Biochemist: The site on the bacterial molybdenum cofactor biosynthesis protein MoaD combines hydrophobic strands, scattered charges and a glycine-rich tail. How does an antibody hold a surface that is partly greasy and partly bare backbone?

The target: MEIKVRLFATLREGRGKELMISLDDHPTTQMIIDQLNIKKEDVAILLINGRDGALDRVLEKTDVVSLFPPVGGG

The starting Fv, numbered sequentially along each chain: VH: QVQLQESGPGLVKPSETLSLTCTVSGGSISFQVWSWIRQPPGKGLEWIGYIYSTGKAKYNPSLKSRVTISVDTAKNQFSLNLNSVTAADTAVYYCARAGKFLQGDELYIAWLEVWGQGTPVTVSS VL: DIVMTQSPLSLPVTPGEPASMSCRSSQSVLNSEGTSLLDWYLQKPGQSPQLLIYLASNRASGVSDRFSGSGSGTNFTLKISRVEAEDVGVYYCMQSLQLPFTFGPGTKVDIK

Folding the sequences together gives this model.
């Protein structure tokens, strides 16, 4: 199963803006973070289809995962 | 059903440090933005600052030199320290979870969607 | 800082009738995509604030459809279609476009 992953800001370095990640049955966001060698502490915000997500949510092929490092406002 | 509860001493002496903790239950502290707000007696609301669960914080410039917000993900808590307090810091202090949304390529940290009960703090000799 | 103002500061209401209040910002709270980062909160007597409306016009989960928000940029309105006794409290607007987040002074709604 391939899952679309959008990376933002410093998470793009060495990885790109957008990736298709191949995962076995019952893929989770935790598996994506592990495969991309992203440390949990470097992910400030996790969205699935633009909504709050969880590391252990089982993903579907139409899901889009967005990962953000800490960002400043104003 | 995320719930927030402030805790800490209700009375602090002038020139000392005000220390408060917000305990998060019914949900994880991770991947969220957590805020502190205060309300002096009979007055309106003042935003103090917020912190990402990863530990990066932003502060109201009016308090920036005296304020520190921190997070303890293992305890599912975040905290407020306000140094060198005066009577002007007497208020009810609230913790809250900030809302967020993605629009275009920008993430916005915005409304305050879940609030604690508030804890009154008096600064007095 | 973006200064928020609200009018009226005191709003006596009669149950069953509509009510309306306004919020203005000293500068636009529109983002580059045309979304107004303006939210409304109700603080009932003895309680913490609760979110009513976010991004000018969206009702928060569990908020009655008697509440509606409108406006854009610098001028915003909160309406209650039929006032109920539990609507008593202070209504605050807040802008979240830029730091520091800033609240208006509040509109105090009381039963006549």
């Amino acid at each position: 199963m391939e899952i679309k992953v959008r990376l933002f800001a410093t998470l793009r370095e060495g990885r790109g803006k957008e990736l298709m990640i191949s995962l076995d049955d019952h893929p989770t966001t935790q598996m994506i973070i592990d495969q991309l060698n992203i440390k949990k502490e470097d992910v400030a915000i996790l969205l699935i289809n633009g909504r709050d997500g969880a590391l252990d949510r089982v993903l579907e092929k139409t899901d889009v995962v967005s990962l953000f490092p800490p960002v400043g406002g104003g | 059903q995320v719930q927030l509860q402030e805790s800490g001493p209700g009375l602090v002496k002038p020139s000392e440090t005000l220390s408060l903790t917000c305990t998060v239950s019914g949900g994880s502290i991770s991947f969220q933005v957590w805020s502190w707000i205060r309300q002096p007696p009979g007055k309106g609301l003042e935003w103090i600052g917020y912190i990402y669960s990863t530990g990066k914080a932003k502060y109201n410039p009016s308090l920036k030199s005296r304020v520190t917000i921190s997070v303890d993900t293992a305890k599912n808590q975040f905290s407020l320290n306000l140094n060198s307090v005066t009577a002007a810091d007497t208020a009810v202090y609230y913790c809250a979870r900030a809302g967020k949304f993605l629009q275009g390529d920008e993430l916005y940290i915005a409304w305050l969607e879940v609030w604690g009960q508030g804890t009154p703090v008096t600064v007095s000799s | 800082d973006i200064v928020m103002t609200q009018s009226p500061l005191s709003l006596p209401v009669t149950p069953g009738e509509p009510a309306s209040m306004s919020c203005r910002s000293s500068q636009s709270v529109l983002n580059s995509e045309g979304t107004s980062l303006l939210d409304w909160y109700l603080q009932k007597p003895g309680q913490s604030p609760q979110l009513l409306i976010y991004l000018a016009s969206n009702r928060a989960s569990g908020v009655s459809d008697r509440f509606s928000g409108s406006g854009s940029g610098t001028n915003f309105t909160l309406k209650i279609s039929r006032v109920e006794a539990e609507d008593v409290g202070v209504y605050y607007c807040m802008q979240s476009l830029q730091l520091p987040f800033t609240f208006g002074p509040g509109t105090k709604v009381d039963i006549k």

Structural biologist: Every structure and outcome here is a model's prediction, plausible but untested by experiment.

Biochemist: The first step is VH K58Y, in CDR-H2, where the lysine only grazes target Val71. Will the target be bound less tightly?

Structural biologist: No, more tightly, by prediction. Tyr58 lies against Gly72 and Gly73 in the target's tail, and VH Asp105 gains a salt bridge to target Arg12. A flat ring probably suits glycines, whose backbone is exposed. This becomes the current lead.

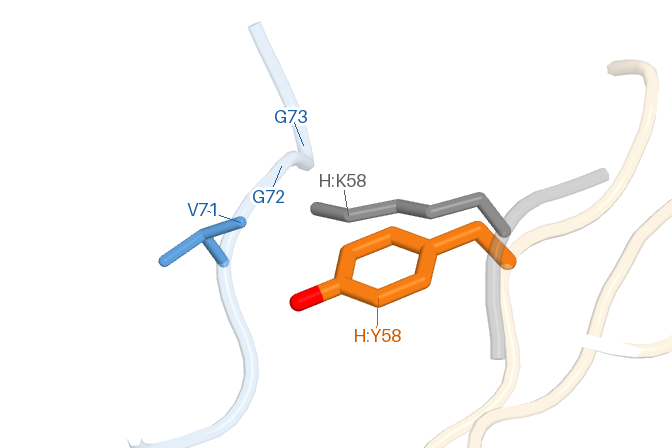
VH K58Y beside target Val71, Gly72 and Gly73, with the old side chain gray, the new one orange and target residues blue. These views use one predicted model apiece and draw its polar contacts as dashes; the discussion ignores those that don't recur across predictions.

Biochemist: VH Ala98 has no lasting contact with the target. Should A98V go into affinity maturation?

Structural biologist: It is optional; predicted binding seems unaffected. Valine makes no steady contact either, so the lead keeps alanine.

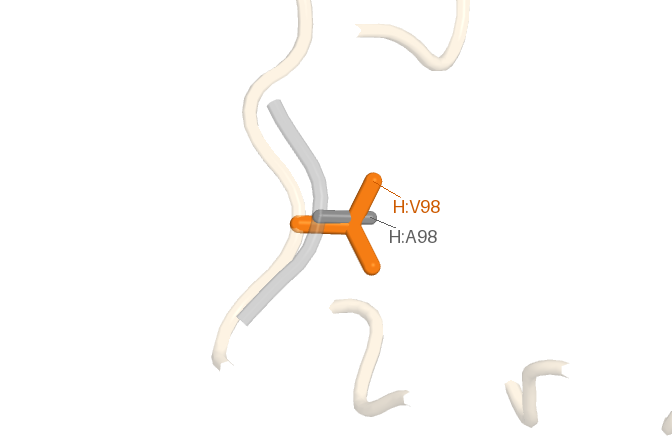
VH A98V, with no target residue close enough to draw.

Biochemist: VH Phe31 rests on target Val43, Leu46 and Leu55. Would an F31H variant lose grip?

Structural biologist: No, its modelled grip stays about the same. Histidine keeps both leucines and hydrogen-bonds to the Val43 backbone, while VH Tyr58 loses target Gly73. The polar gain may offset lost hydrophobic contact. Phe31 stays.

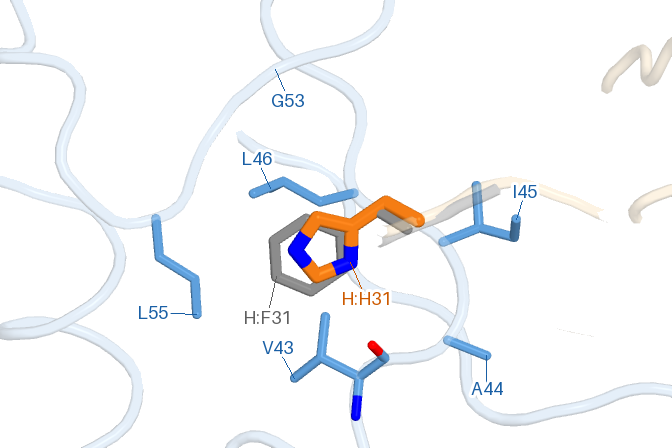
VH F31H with target Val43, Ala44, Ile45, Leu46, Gly53 and Leu55.

Biochemist: VH Tyr52 covers target Ala44, Ile45, Pro70 and Val71, and hydrogen-bonds to the Val71 backbone. How would binding shift with Y52L?

Structural biologist: It would likely weaken sharply, so tyrosine remains. Leucine only brushes Ala44, Ile45 and Val71, and the hydrogen bond disappears. Hydrophobicity alone apparently cannot replace the ring's reach and hydroxyl.

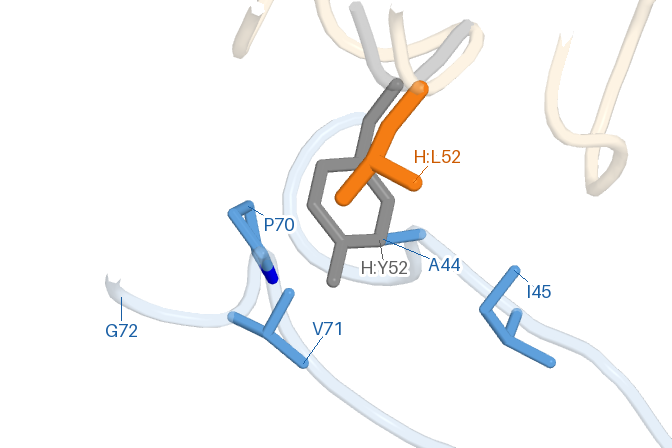
VH Y52L with target Ala44, Ile45, Pro70, Val71 and Gly72.

Biochemist: VH Val33 lightly touches target Ile45. Should I prioritize V33Y?

Structural biologist: No, predicted binding falls steeply, and we keep valine. Tyr33 finds no stable contact, and the antibody repositions, taking VH Phe31 off target Val43, Leu46 and Leu55. The ring is probably too bulky for the original arrangement.

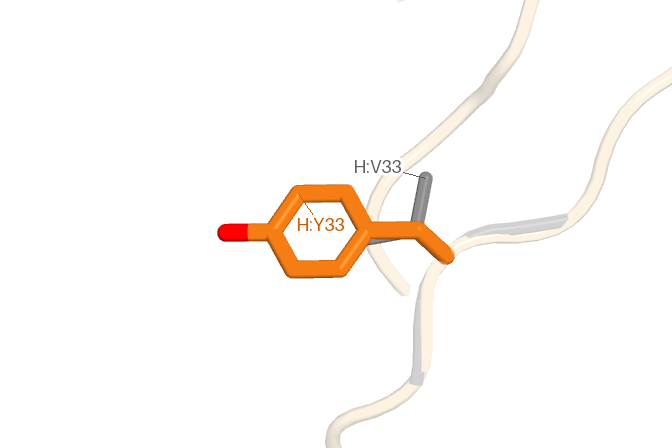
VH V33Y, with the old binder laid onto the new pose and no target residue close enough to draw.

Biochemist: VL Leu99 just reaches target Gly73. In which direction does L99D push binding?

Structural biologist: Essentially nowhere, the model says. Aspartate sits against Gly73 but gains no salt bridge, which may be why it adds little. The lead is unchanged.

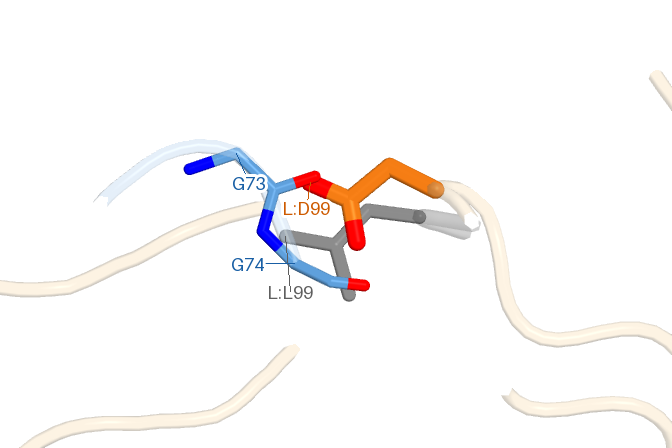
VL L99D beside target Gly73 and Gly74.

Biochemist: VH Ile109, in CDR-H3, makes no consistent target contact. Will binding be less tight after I109K?

Structural biologist: No, it is predicted to be tighter. Lys109 touches target Val71, hydrogen-bonds to the backbone of Val71 and Gly73, and pairs its own main chain with Gly74. VH Tyr50 also bonds to the Gly73 backbone, although VH Asp105 loses target Arg12. A long side chain ending in an amine plausibly suits the tail's exposed carbonyls. The current lead takes this substitution.

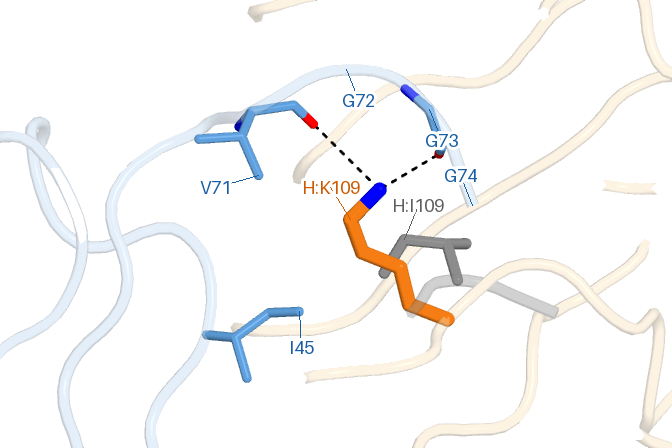
VH I109K with target Ile45 and Val71 through Gly74.

Biochemist: VH Asp105 forms a salt bridge with target Arg6. Does D105E belong in affinity maturation?

Structural biologist: You could take it or leave it; computed binding hardly moves. The longer glutamate reaches both Arg6 and Arg12, but exposed salt bridges often barely repay the cost of shedding water. Aspartate stays.

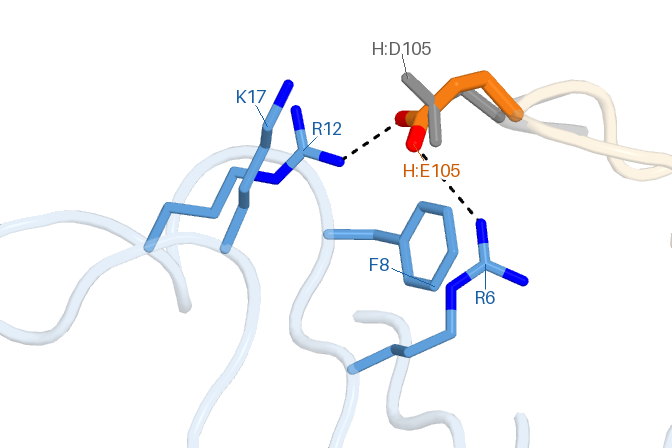
VH D105E with target Arg6, Phe8, Arg12 and Lys17.

Biochemist: The next step combines VH F31Y, Y58I and Y108L with VL S96A. Phe31 meets target Val43, Ile45, Leu46 and Leu55. Tyr58 meets target Val71 and Gly72, bonding to the latter's backbone, while Tyr108 and Ser96 skim target Gly74. Would this variant lose grip?

Structural biologist: Yes, its predicted grip loosens, so none is adopted. Tyr31 keeps the same partners, and Leu108 and Ala96 still skim Gly74. Ile58 loses Val71 and the hydrogen bond, making it a suspect, though the substitutions cannot be judged separately.

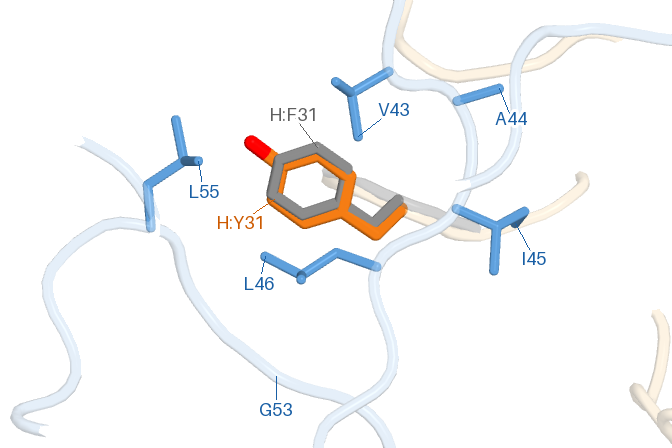
VH F31Y with target Val43, Ala44, Ile45, Leu46, Gly53 and Leu55.

Biochemist: What about VH Y58H alone, replacing the tyrosine that holds target Val71 and Gly72? How would binding respond?

Structural biologist: It would probably weaken greatly, and Tyr58 is retained. Histidine still touches Gly72, but loses Val71 and bonds to the Gly73 backbone instead. VH Lys109 loses its bond to target Val71, and VH Ala110 and VL Leu37 lose target Gly74. Tyrosine's longer reach may position the tail for its neighbors.

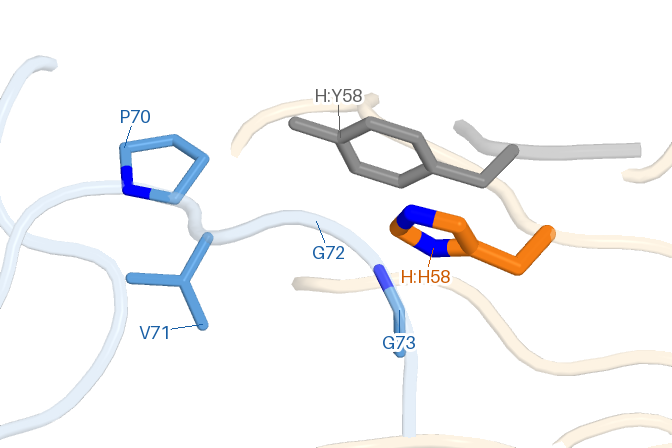
VH Y58H with target Pro70 through Gly73.

Biochemist: Now take VH S30E, F31L, Q32K and E106R together. Ser30 and Glu106 have no regular partners, Phe31 covers target Val43, Ile45, Leu46 and Leu55, and Gln32 hydrogen-bonds to target Asp52. Should I prioritize this set?

Structural biologist: Yes, predicted binding rises, and the whole set enters the current lead. Glu30 forms a salt bridge with target Lys40, Lys32 lies against target Asp52, and Arg106 hydrogen-bonds to the backbone of target Gly74. The smaller Leu31 keeps Val43 and Leu46. Better charge matching around the hydrophobic patch may explain the gain, but no single substitution can claim it.

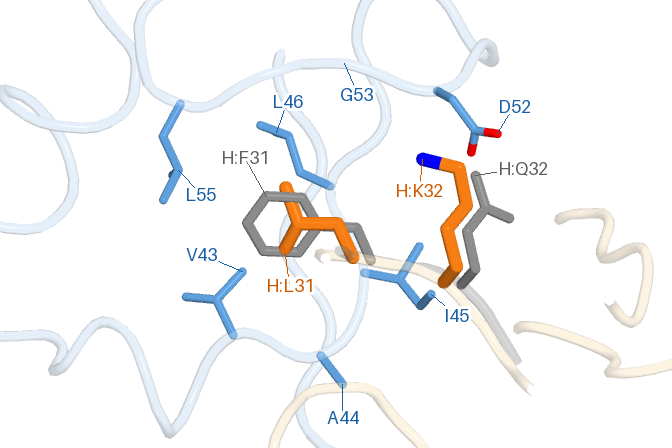
VH F31L and Q32K with target Val43 through Leu46, Asp52, Gly53 and Leu55.

Biochemist: VL Ser96 makes only glancing contact with target Gly74. Which way does S96H push binding?

Structural biologist: Downward, in the model, so serine stays. Histidine's contact is just as faint and does not explain the drop. However, VH Tyr108 loses target Gly74, and VH Lys109 loses its bonds to target Val71 and Gly72, so the added bulk may disturb the tail.

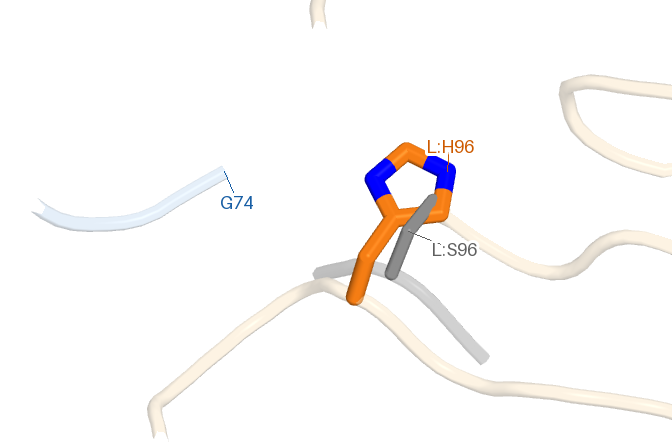
VL S96H beside target Gly74.

Biochemist: Consider VH L31M, Y58K, L102K and L107P. On the target, Leu31 touches Val43 and Leu46, Tyr58 holds Val71 and Gly72, Leu102 meets Phe8 and Phe68, and Leu107 meets Ile45 and Phe68. Will the target be bound less tightly?

Structural biologist: Yes, far less tightly by prediction, and the lead stands. The model cannot place this variant reliably, so there are no contacts to interpret. Charge against phenylalanines, proline in the loop and losing Tyr58 could each contribute.

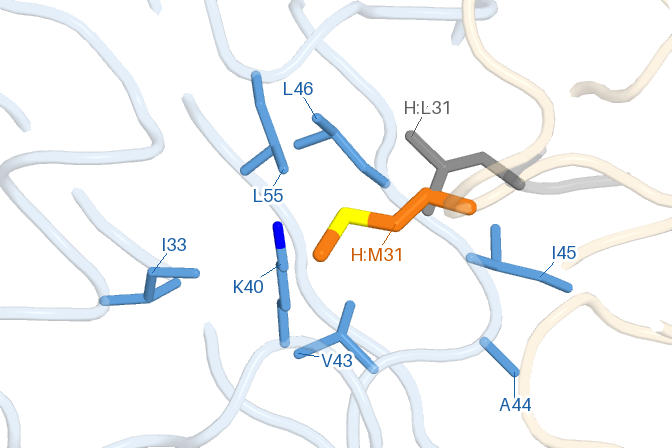
VH L31M with target Ile33, Lys40, Val43 through Leu46, and Leu55.

Biochemist: Another step joins VH T54L, L102F and L107T with VL L99I. Thr54 touches target Glu41 and Ala44, the VH leucines cover target Phe8, Ile45 and Phe68, and Leu99 rests on target Gly73. Should these go into affinity maturation?

Structural biologist: No; together they seem to undermine predicted binding severely, and all are left out. The binding geometry is too uncertain to assign blame. Phenylalanine might crowd the hydrophobic patch, while threonine might cover it poorly.

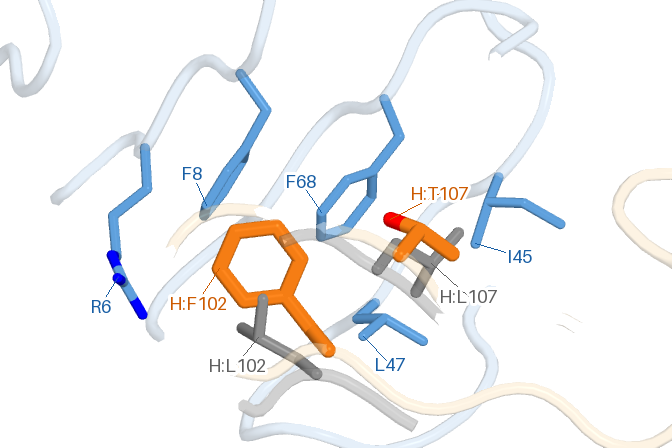
VH L107T and L102F, laid onto the earlier design's pose, with target Arg6, Phe8, Ile45, Leu47 and Phe68.

Biochemist: VH Tyr52 still spans target Ala44, Ile45, Pro70 and Val71, with its backbone bond to Val71. Would Y52D loosen the grip?

Structural biologist: Yes, drastically, the model predicts, so Tyr52 stays. No trustworthy arrangement emerges. A short, charged side chain presumably suits this nonpolar surface poorly and, like leucine, lacks tyrosine's reach.

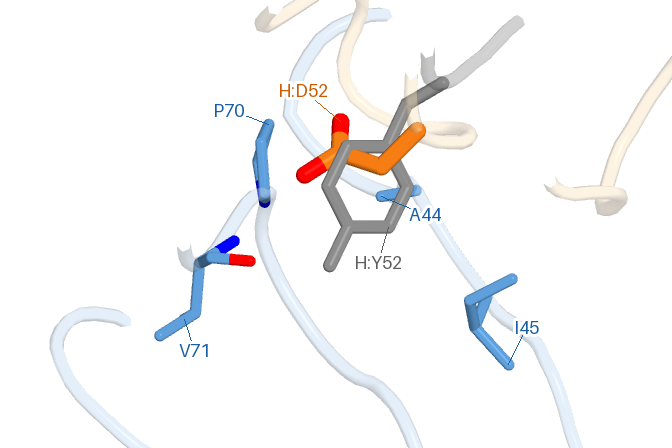
VH Y52D, laid onto the earlier design's pose, with target Ala44, Ile45, Pro70 and Val71.

Biochemist: Which design comes out best overall?

Structural biologist: The one carrying VH S30E, F31L, Q32K, K58Y, E106R and I109K, with VL unchanged. It is predicted to bind far better than the start, with a confidently modelled interface.

Its sequence: VH: QVQLQESGPGLVKPSETLSLTCTVSGGSIELKVWSWIRQPPGKGLEWIGYIYSTGKAYYNPSLKSRVTISVDTAKNQFSLNLNSVTAADTAVYYCARAGKFLQGDRLYKAWLEVWGQGTPVTVSS VL: DIVMTQSPLSLPVTPGEPASMSCRSSQSVLNSEGTSLLDWYLQKPGQSPQLLIYLASNRASGVSDRFSGSGSGTNFTLKISRVEAEDVGVYYCMQSLQLPFTFGPGTKVDIK

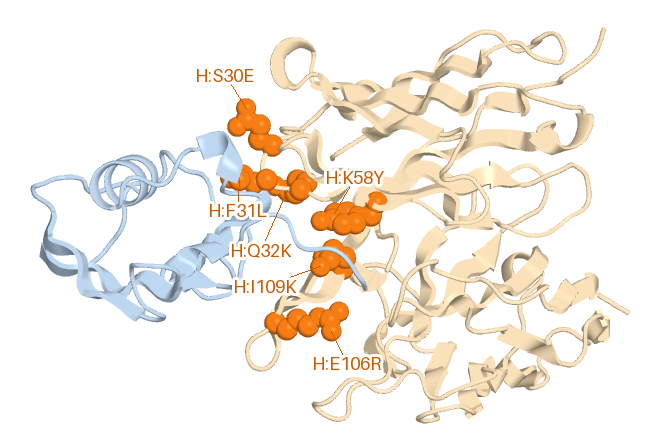
The final complex, with the target pale blue, the binder pale orange and side chains that differ from the start as orange spheres.

Biochemist: So what does this target want from a binder?

Structural biologist: The predictions favor tyrosines at VH 52 and 58 and lysine at VH 109, combining close contact with hydrogen bonds to the target's tail backbone. VH Tyr50 and Arg106 add further bonds there. Leucines at VH 102 and 107 cover target Phe8, Ile45 and Phe68, though they only change in groups, so their individual importance is uncertain. VH 31, over target Val43 and Leu46, appears more tolerant.

Around these, the favored design matches charges: VH Glu30 with target Lys40, VH Lys32 and Lys100 with target Asp52, and VH Asp105 with target Arg12. An extra salt bridge alone need not help. The predictions argue against shorter side chains at VH 52 or 58, and against bulky rings at VH 33 or VL 96.